The binder covers a surface of the lipid/polyisoprenoid-binding YceI-like domain-containing protein from a Flavobacteriaceae bacterium where strands, a helix and loops meet. Every effect on binding described here is a prediction, drawn from structures that are themselves computed.

Target sequence: MKKTLLFTLLISVNLCSQEFWEIDSNSSFIKYSGNHFLHNWDAQNDEISGLLNIENGTIDNVGVIAKVKDFNSGNSSLDSNAMRVVEALQYPNVIFRSSLIEQNDDRVYLEGVLEFHGIKQNLKVEGKIESLEDQIKINMDFIIKLSDFEIKRPSLLFRKVEDEILVEINLNFDPA

Starting binder, 63 residues: MKKKTKKEKKYEILMEAYQTLFHTLLQMEDYVMEHGDGVVAKIKAKGVKVLLEIKAELQKLDQ

The binder's first helix lies across the target's His36-to-Trp41 segment, its Asn75-to-Arg84 stretch and its loop around Ser155. The second helix reaches target Leu38 and Leu157. Each candidate carries replacements in the incumbent, the best binder so far, and is judged against it.

## Candidate 1

Predicted affinity for the Phe22Ser, Gln27Ser, Glu29Tyr, Asp30Tyr variant drops sharply. No reliable pose emerges. Serine cannot fill the space Phe22 occupies among target His36, Leu38, His39, Trp41 and Leu156, and tyrosine cannot reproduce Asp30's salt bridge to target Arg84. Either loss could matter.

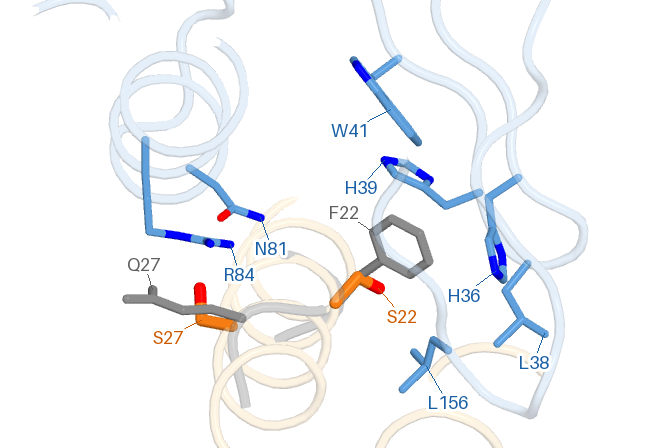
Phe22Ser and Gln27Ser on the earlier pose near target His39, Trp41 and Arg84, with old side chains gray, new ones orange and target residues blue. Here and below, any dashes link polar atoms that lie close in one sampled model; the description keeps to bonds found in a majority of the models.

## Candidate 2

The Met15Asp, Tyr18Trp, Gln19Arg, Leu26Tyr variant shows far poorer predicted binding. Its placement is uncertain. Tyr18 hydrogen-bonds to the target's Leu38 backbone, Gln19 rests on His39, and Leu26 fits against Pro154, Ser155 and Val161. Larger side chains may crowd these sites.

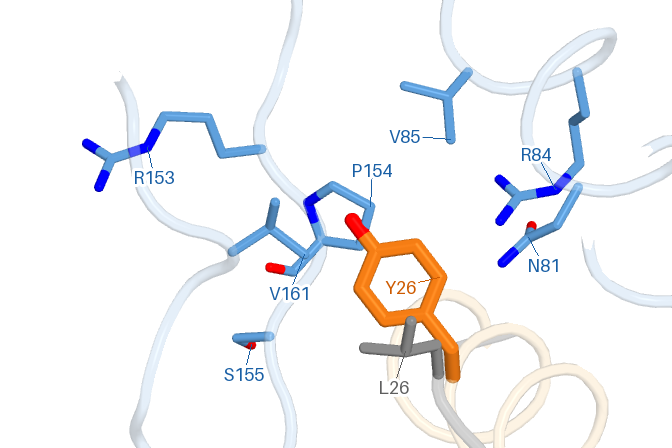
Leu26Tyr on the earlier pose, beside target Pro154, Ser155 and Val161.

## Candidate 3

Grafting Glu29Asn onto the incumbent leaves its modelled grip about the same. Glutamate leans on target Ser155 and Leu156, whereas asparagine hydrogen-bonds to the side chain and backbone of Ser155. The new bonds may merely offset the lost leucine contact.

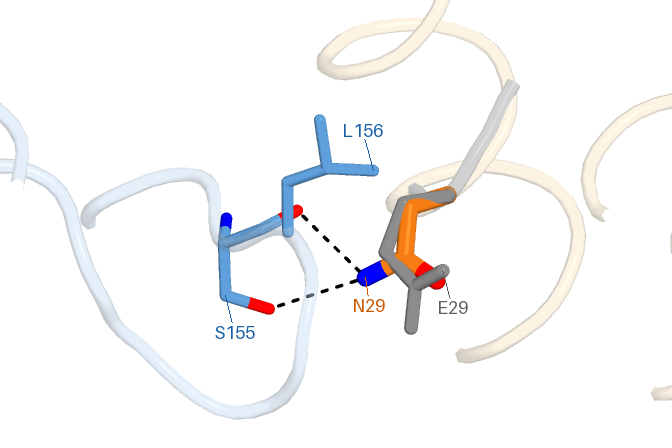
Glu29Asn beside target Ser155 and Leu156.

## Candidate 4

If the binder acquires Met15Val, Gln27Leu, Asp30Asn and Leu51Met, the complex is expected to be much less stable. The model finds no convincing pose. Met15, Gln27 and Leu51 only graze the target, so neutralizing Asp30, the partner of target Arg84, is a reasonable but untested explanation.

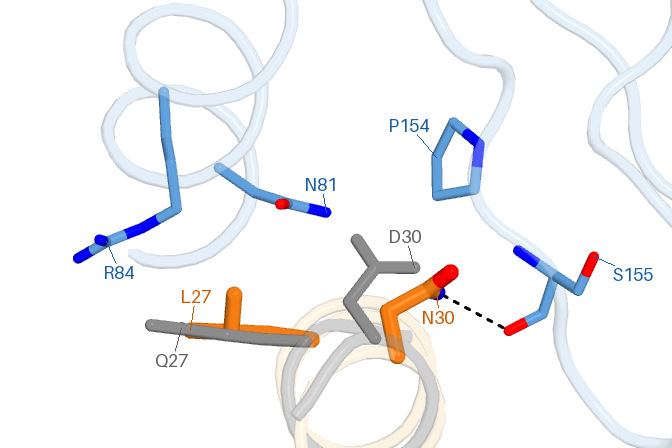
Asp30Asn and Gln27Leu near target Asn81 and Arg84.

## Candidate 5

After Gln19Glu, the modelled interface is plausibly as stable as before. Glutamate keeps glutamine's contact with target His39 and also reaches Asn75. The similar shape seems to suffice, with no evident benefit from the charge.

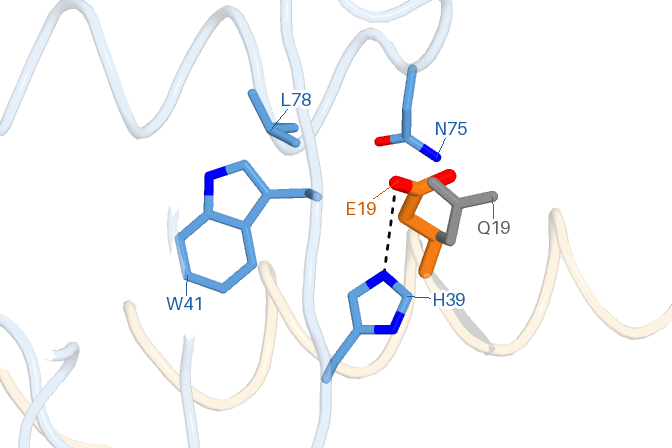
Gln19Glu near target His39 and Asn75.

## Candidate 6

Predicted affinity for the His23Phe, Lys44Leu variant rises greatly. Phenylalanine keeps histidine's contacts with target Trp41, Ser77 and Leu78 and adds His39 and Asn81. A nonpolar ring should suit a site lined by tryptophan and leucine. Binder Gln19 also gains a hydrogen bond to target His39, and Glu29 one to the Leu157 backbone.

Position 44 only brushes target Leu156, before and after, so Phe23 is the likelier cause, though the two are not separated. Both carry forward.

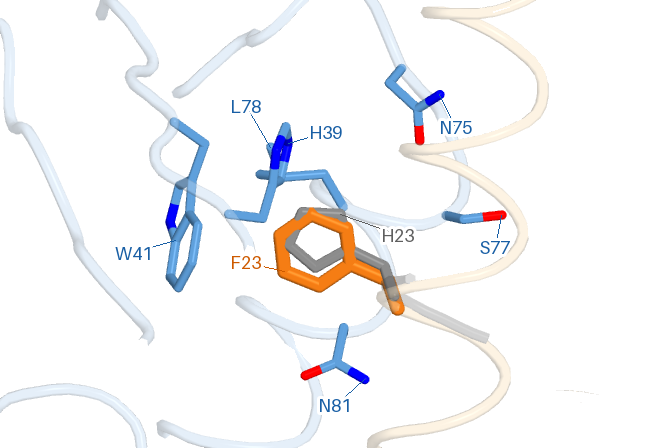
His23Phe among target His39, Trp41, Ser77, Leu78 and Asn81.

## Candidate 7

The Gln27Met, Leu52Val variant shows poorer predicted binding. Position 27 trades target Arg84 for Asn81, and binder Asp30 loses its salt bridge to that arginine. Valine also gives up Leu52's marginal contact with target Leu38. The lost charge pairing may be the larger cost.

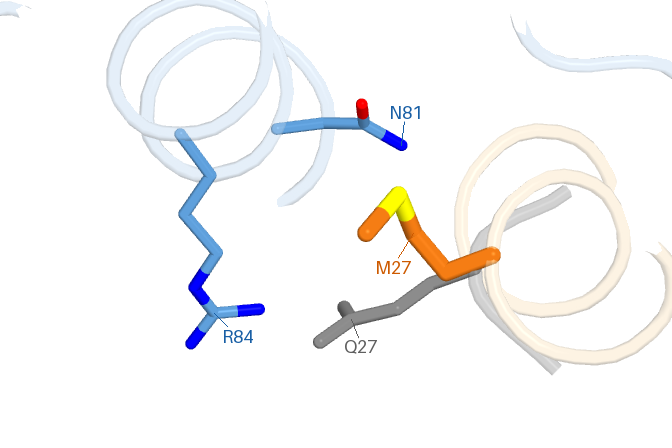
Gln27Met beside target Asn81 and Arg84.

## Candidate 8

Grafting Glu29Gln, Met33Trp, Val48Leu and Leu52Met onto the incumbent loosens its modelled grip. Gln29 lacks glutamate's hydrogen bonds to the backbone of target Leu157 and Phe158, and Trp33 loses methionine's contact with Phe158. Position 48 shifts from target Leu157 to Leu156. Met52 settles against target Leu38, but binder Lys55 stops hydrogen-bonding there.

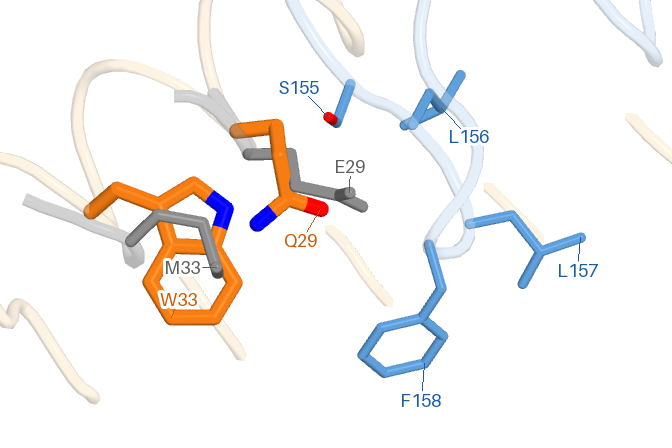
Glu29Gln and Met33Trp along the target loop from Ser155 to Phe158.

## Candidate 9

With Phe23Trp, the complex is expected to be less stable. Tryptophan touches the same target residues and adds a backbone hydrogen bond with Asn81. However, binder Gln19 loses its bond to target His39, Phe22 leaves Trp41, and Leu26 leaves Ser155. The larger ring seems to fit at its neighbours' expense.

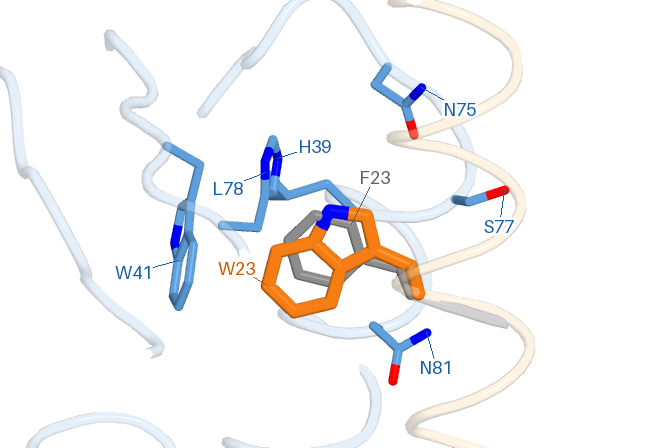
Phe23Trp among target His39, Trp41, Leu78 and Asn81.

## Candidate 10

After Phe23Tyr and Met33Gln, the modelled interface is plausibly far less stable. Tyrosine loses contact with target Asn81, while position 33 exchanges packing on Phe158 for a hydrogen bond to Ser155. Binder Gln19 switches its bond from target His39 to Asn75, and Leu26 leaves Val161. The added hydroxyl may disturb the fit, though the replacements cannot be separated here.

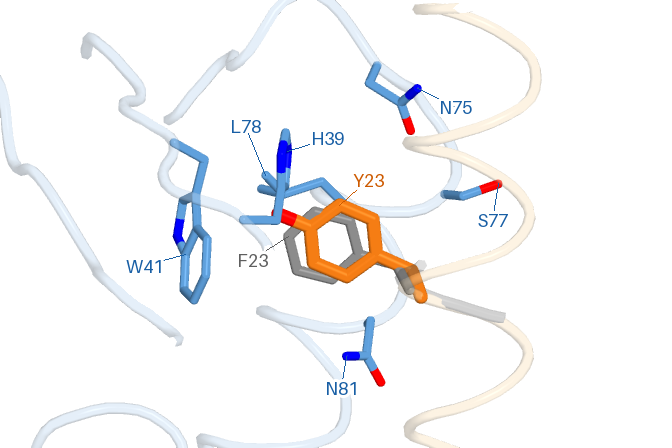
Phe23Tyr near target His39, Trp41, Asn75 and Asn81.

## Candidate 11

Predicted affinity for the Phe23Met, Glu29Arg variant falls steeply. No dependable pose is found. Flexible methionine lacks the flat face phenylalanine offers target Trp41, and arginine cannot accept the hydrogen bonds that glutamate takes from the target's loop backbone. Both may contribute.

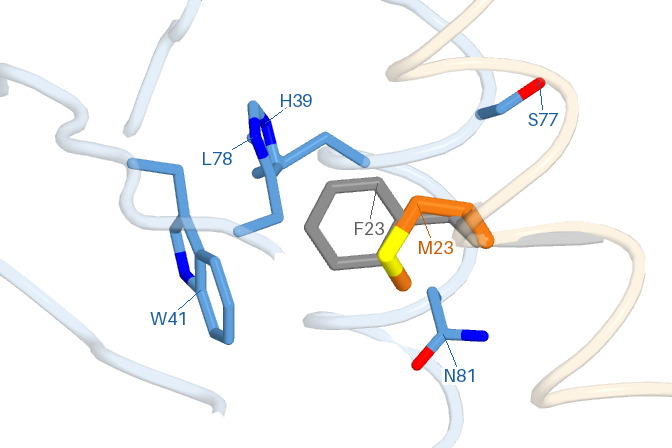
Phe23Met on the earlier pose, near target His39, Trp41 and Leu78.

## Candidate 12

The Glu16Asp, Gln19Met, Gln27Arg, Leu52Ala variant shows much poorer predicted binding. Its pose is unresolved. Shorter aspartate may not preserve Glu16's bond to target Asn75, methionine is a poor substitute for Gln19's bond to His39, and Arg27 would bring positive charge beside target Arg84.

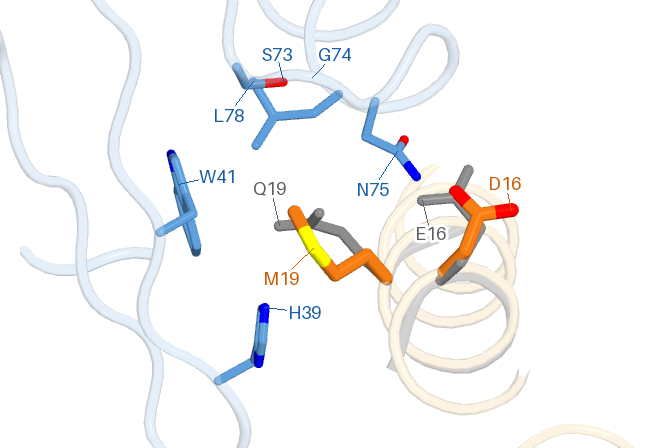
Gln19Met and Glu16Asp near target His39 and Asn75.

## Candidate 13

Grafting Glu29Asn onto the incumbent, which now contains Phe23 and Leu44, improves its modelled grip. Asparagine again bonds to the side chain and backbone of target Ser155, giving up glutamate's bonds to Leu157 and Phe158. Binder Leu26 and Met33 also lose some loop packing, so the contacts do not readily explain the gain. The same replacement was neutral earlier, suggesting that its value depends on the surrounding sequence. Asn29 is kept.

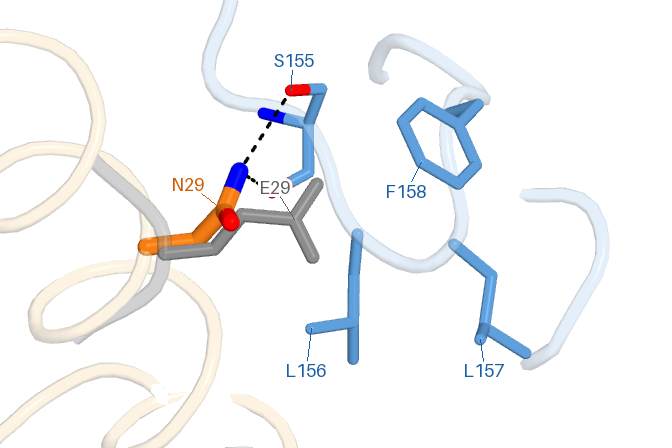
Glu29Asn beside target Ser155, Leu156, Leu157 and Phe158.

## Candidate 14

If the binder acquires Glu16Tyr, Gln27Asp, Met33Glu and Val48Ile, the complex is expected to be more stable. Where glutamine simply rests against target Arg84, Asp27 forms a salt bridge and also hydrogen-bonds to Asn81. Glu33 bonds to target Ser155, whereas methionine has no lasting contact.

Tyr16 replaces a hydrogen bond to target Asn75 with packing, and Ile48 keeps valine's contacts with Leu156 and Leu157. The new polar pairings are an attractive explanation, but credit belongs to the group, and all four carry forward.

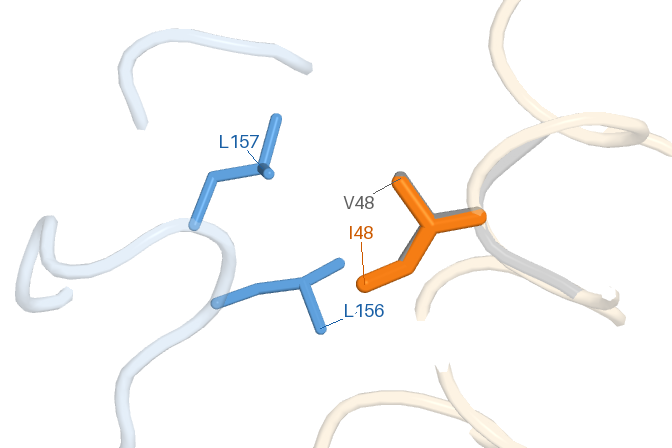
Val48Ile against target Leu156 and Leu157.

## Candidate 15

After Phe23Tyr alone, the modelled interface is plausibly much less stable. Tyrosine hydrogen-bonds to target His39 and reaches Asn75, but leaves Asn81. Binder Gln19 loses its own bond to His39 and its packing on Asn75 and Leu78. The hydroxyl apparently displaces a useful neighbour, which fits the loss of the same Gln19 bond in candidate 10.

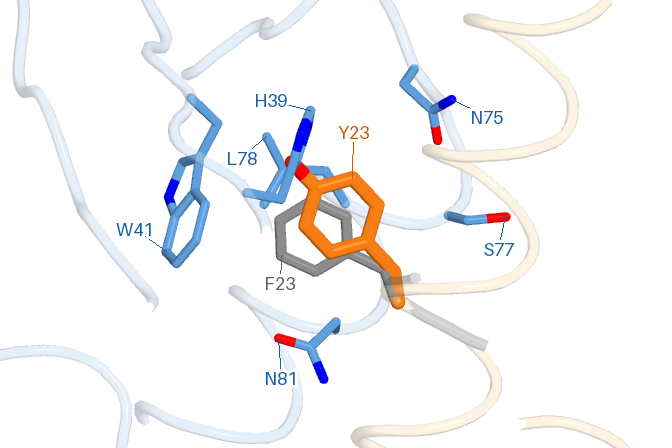
Phe23Tyr beside target His39, Asn75 and Leu78.

## Candidate 16

Predicted affinity for the Met15Asn, Phe23Leu, Leu25Lys, Asp27Glu variant goes down sharply. It cannot be placed with confidence. Leucine removes the ring at position 23, Lys25 puts a charge where leucine meets target Leu156, and the longer Glu27 may be misaligned with Asn81 and Arg84. Their individual costs are unknown.

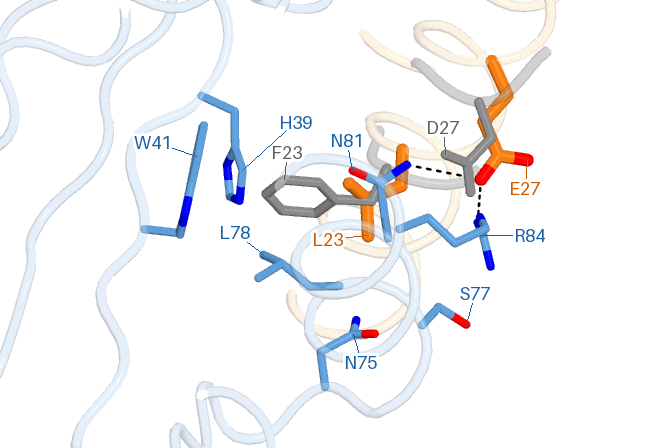
Phe23Leu and Asp27Glu near target Trp41, Leu78, Asn81 and Arg84.

## What the target wants

Candidate 14 is the best design overall, with a confidently modelled interface and predicted binding far better than the starting binder's. It carries Glu16Tyr, His23Phe, Gln27Asp, Glu29Asn, Met33Glu, Lys44Leu and Val48Ile.

Its sequence: MKKKTKKEKKYEILMYAYQTLFFTLLDMNDYVEEHGDGVVAKILAKGIKVLLEIKAELQKLDQ

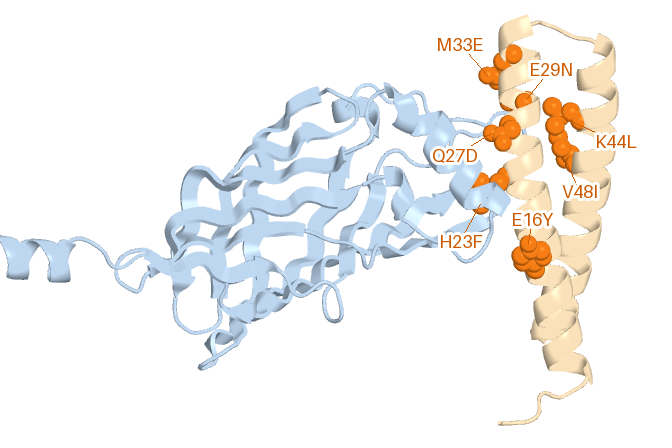
The whole final complex, with the target pale blue, the binder pale orange and side chains that differ from the start as orange spheres.

The predictions favor an aromatic centre, with binder Phe22 and Phe23 against target His39 and Trp41. Position 23 has the clearest preference, since tryptophan and especially tyrosine do worse as single replacements. Beside it, position 19 suits glutamine, which bonds to target His39, although glutamate is tolerated in the starting binder.

Around that centre, the favored design meets target Arg84 with aspartates at 27 and 30, and target Ser155 with polar Asn29 and Glu33. Aliphatic Leu25, Leu26 and Ile48 cover the target's Pro154-to-Leu157 loop, while Tyr18 and Lys55 bond to its Leu38 backbone. These assignments rest mostly on contacts and grouped replacements.

The predictions argue most firmly against extra bulk or a hydroxyl on the ring at 23. More tentatively, they discourage removing either central ring, losing the acid at 30, and placing positive charge at 25, 27 or 29.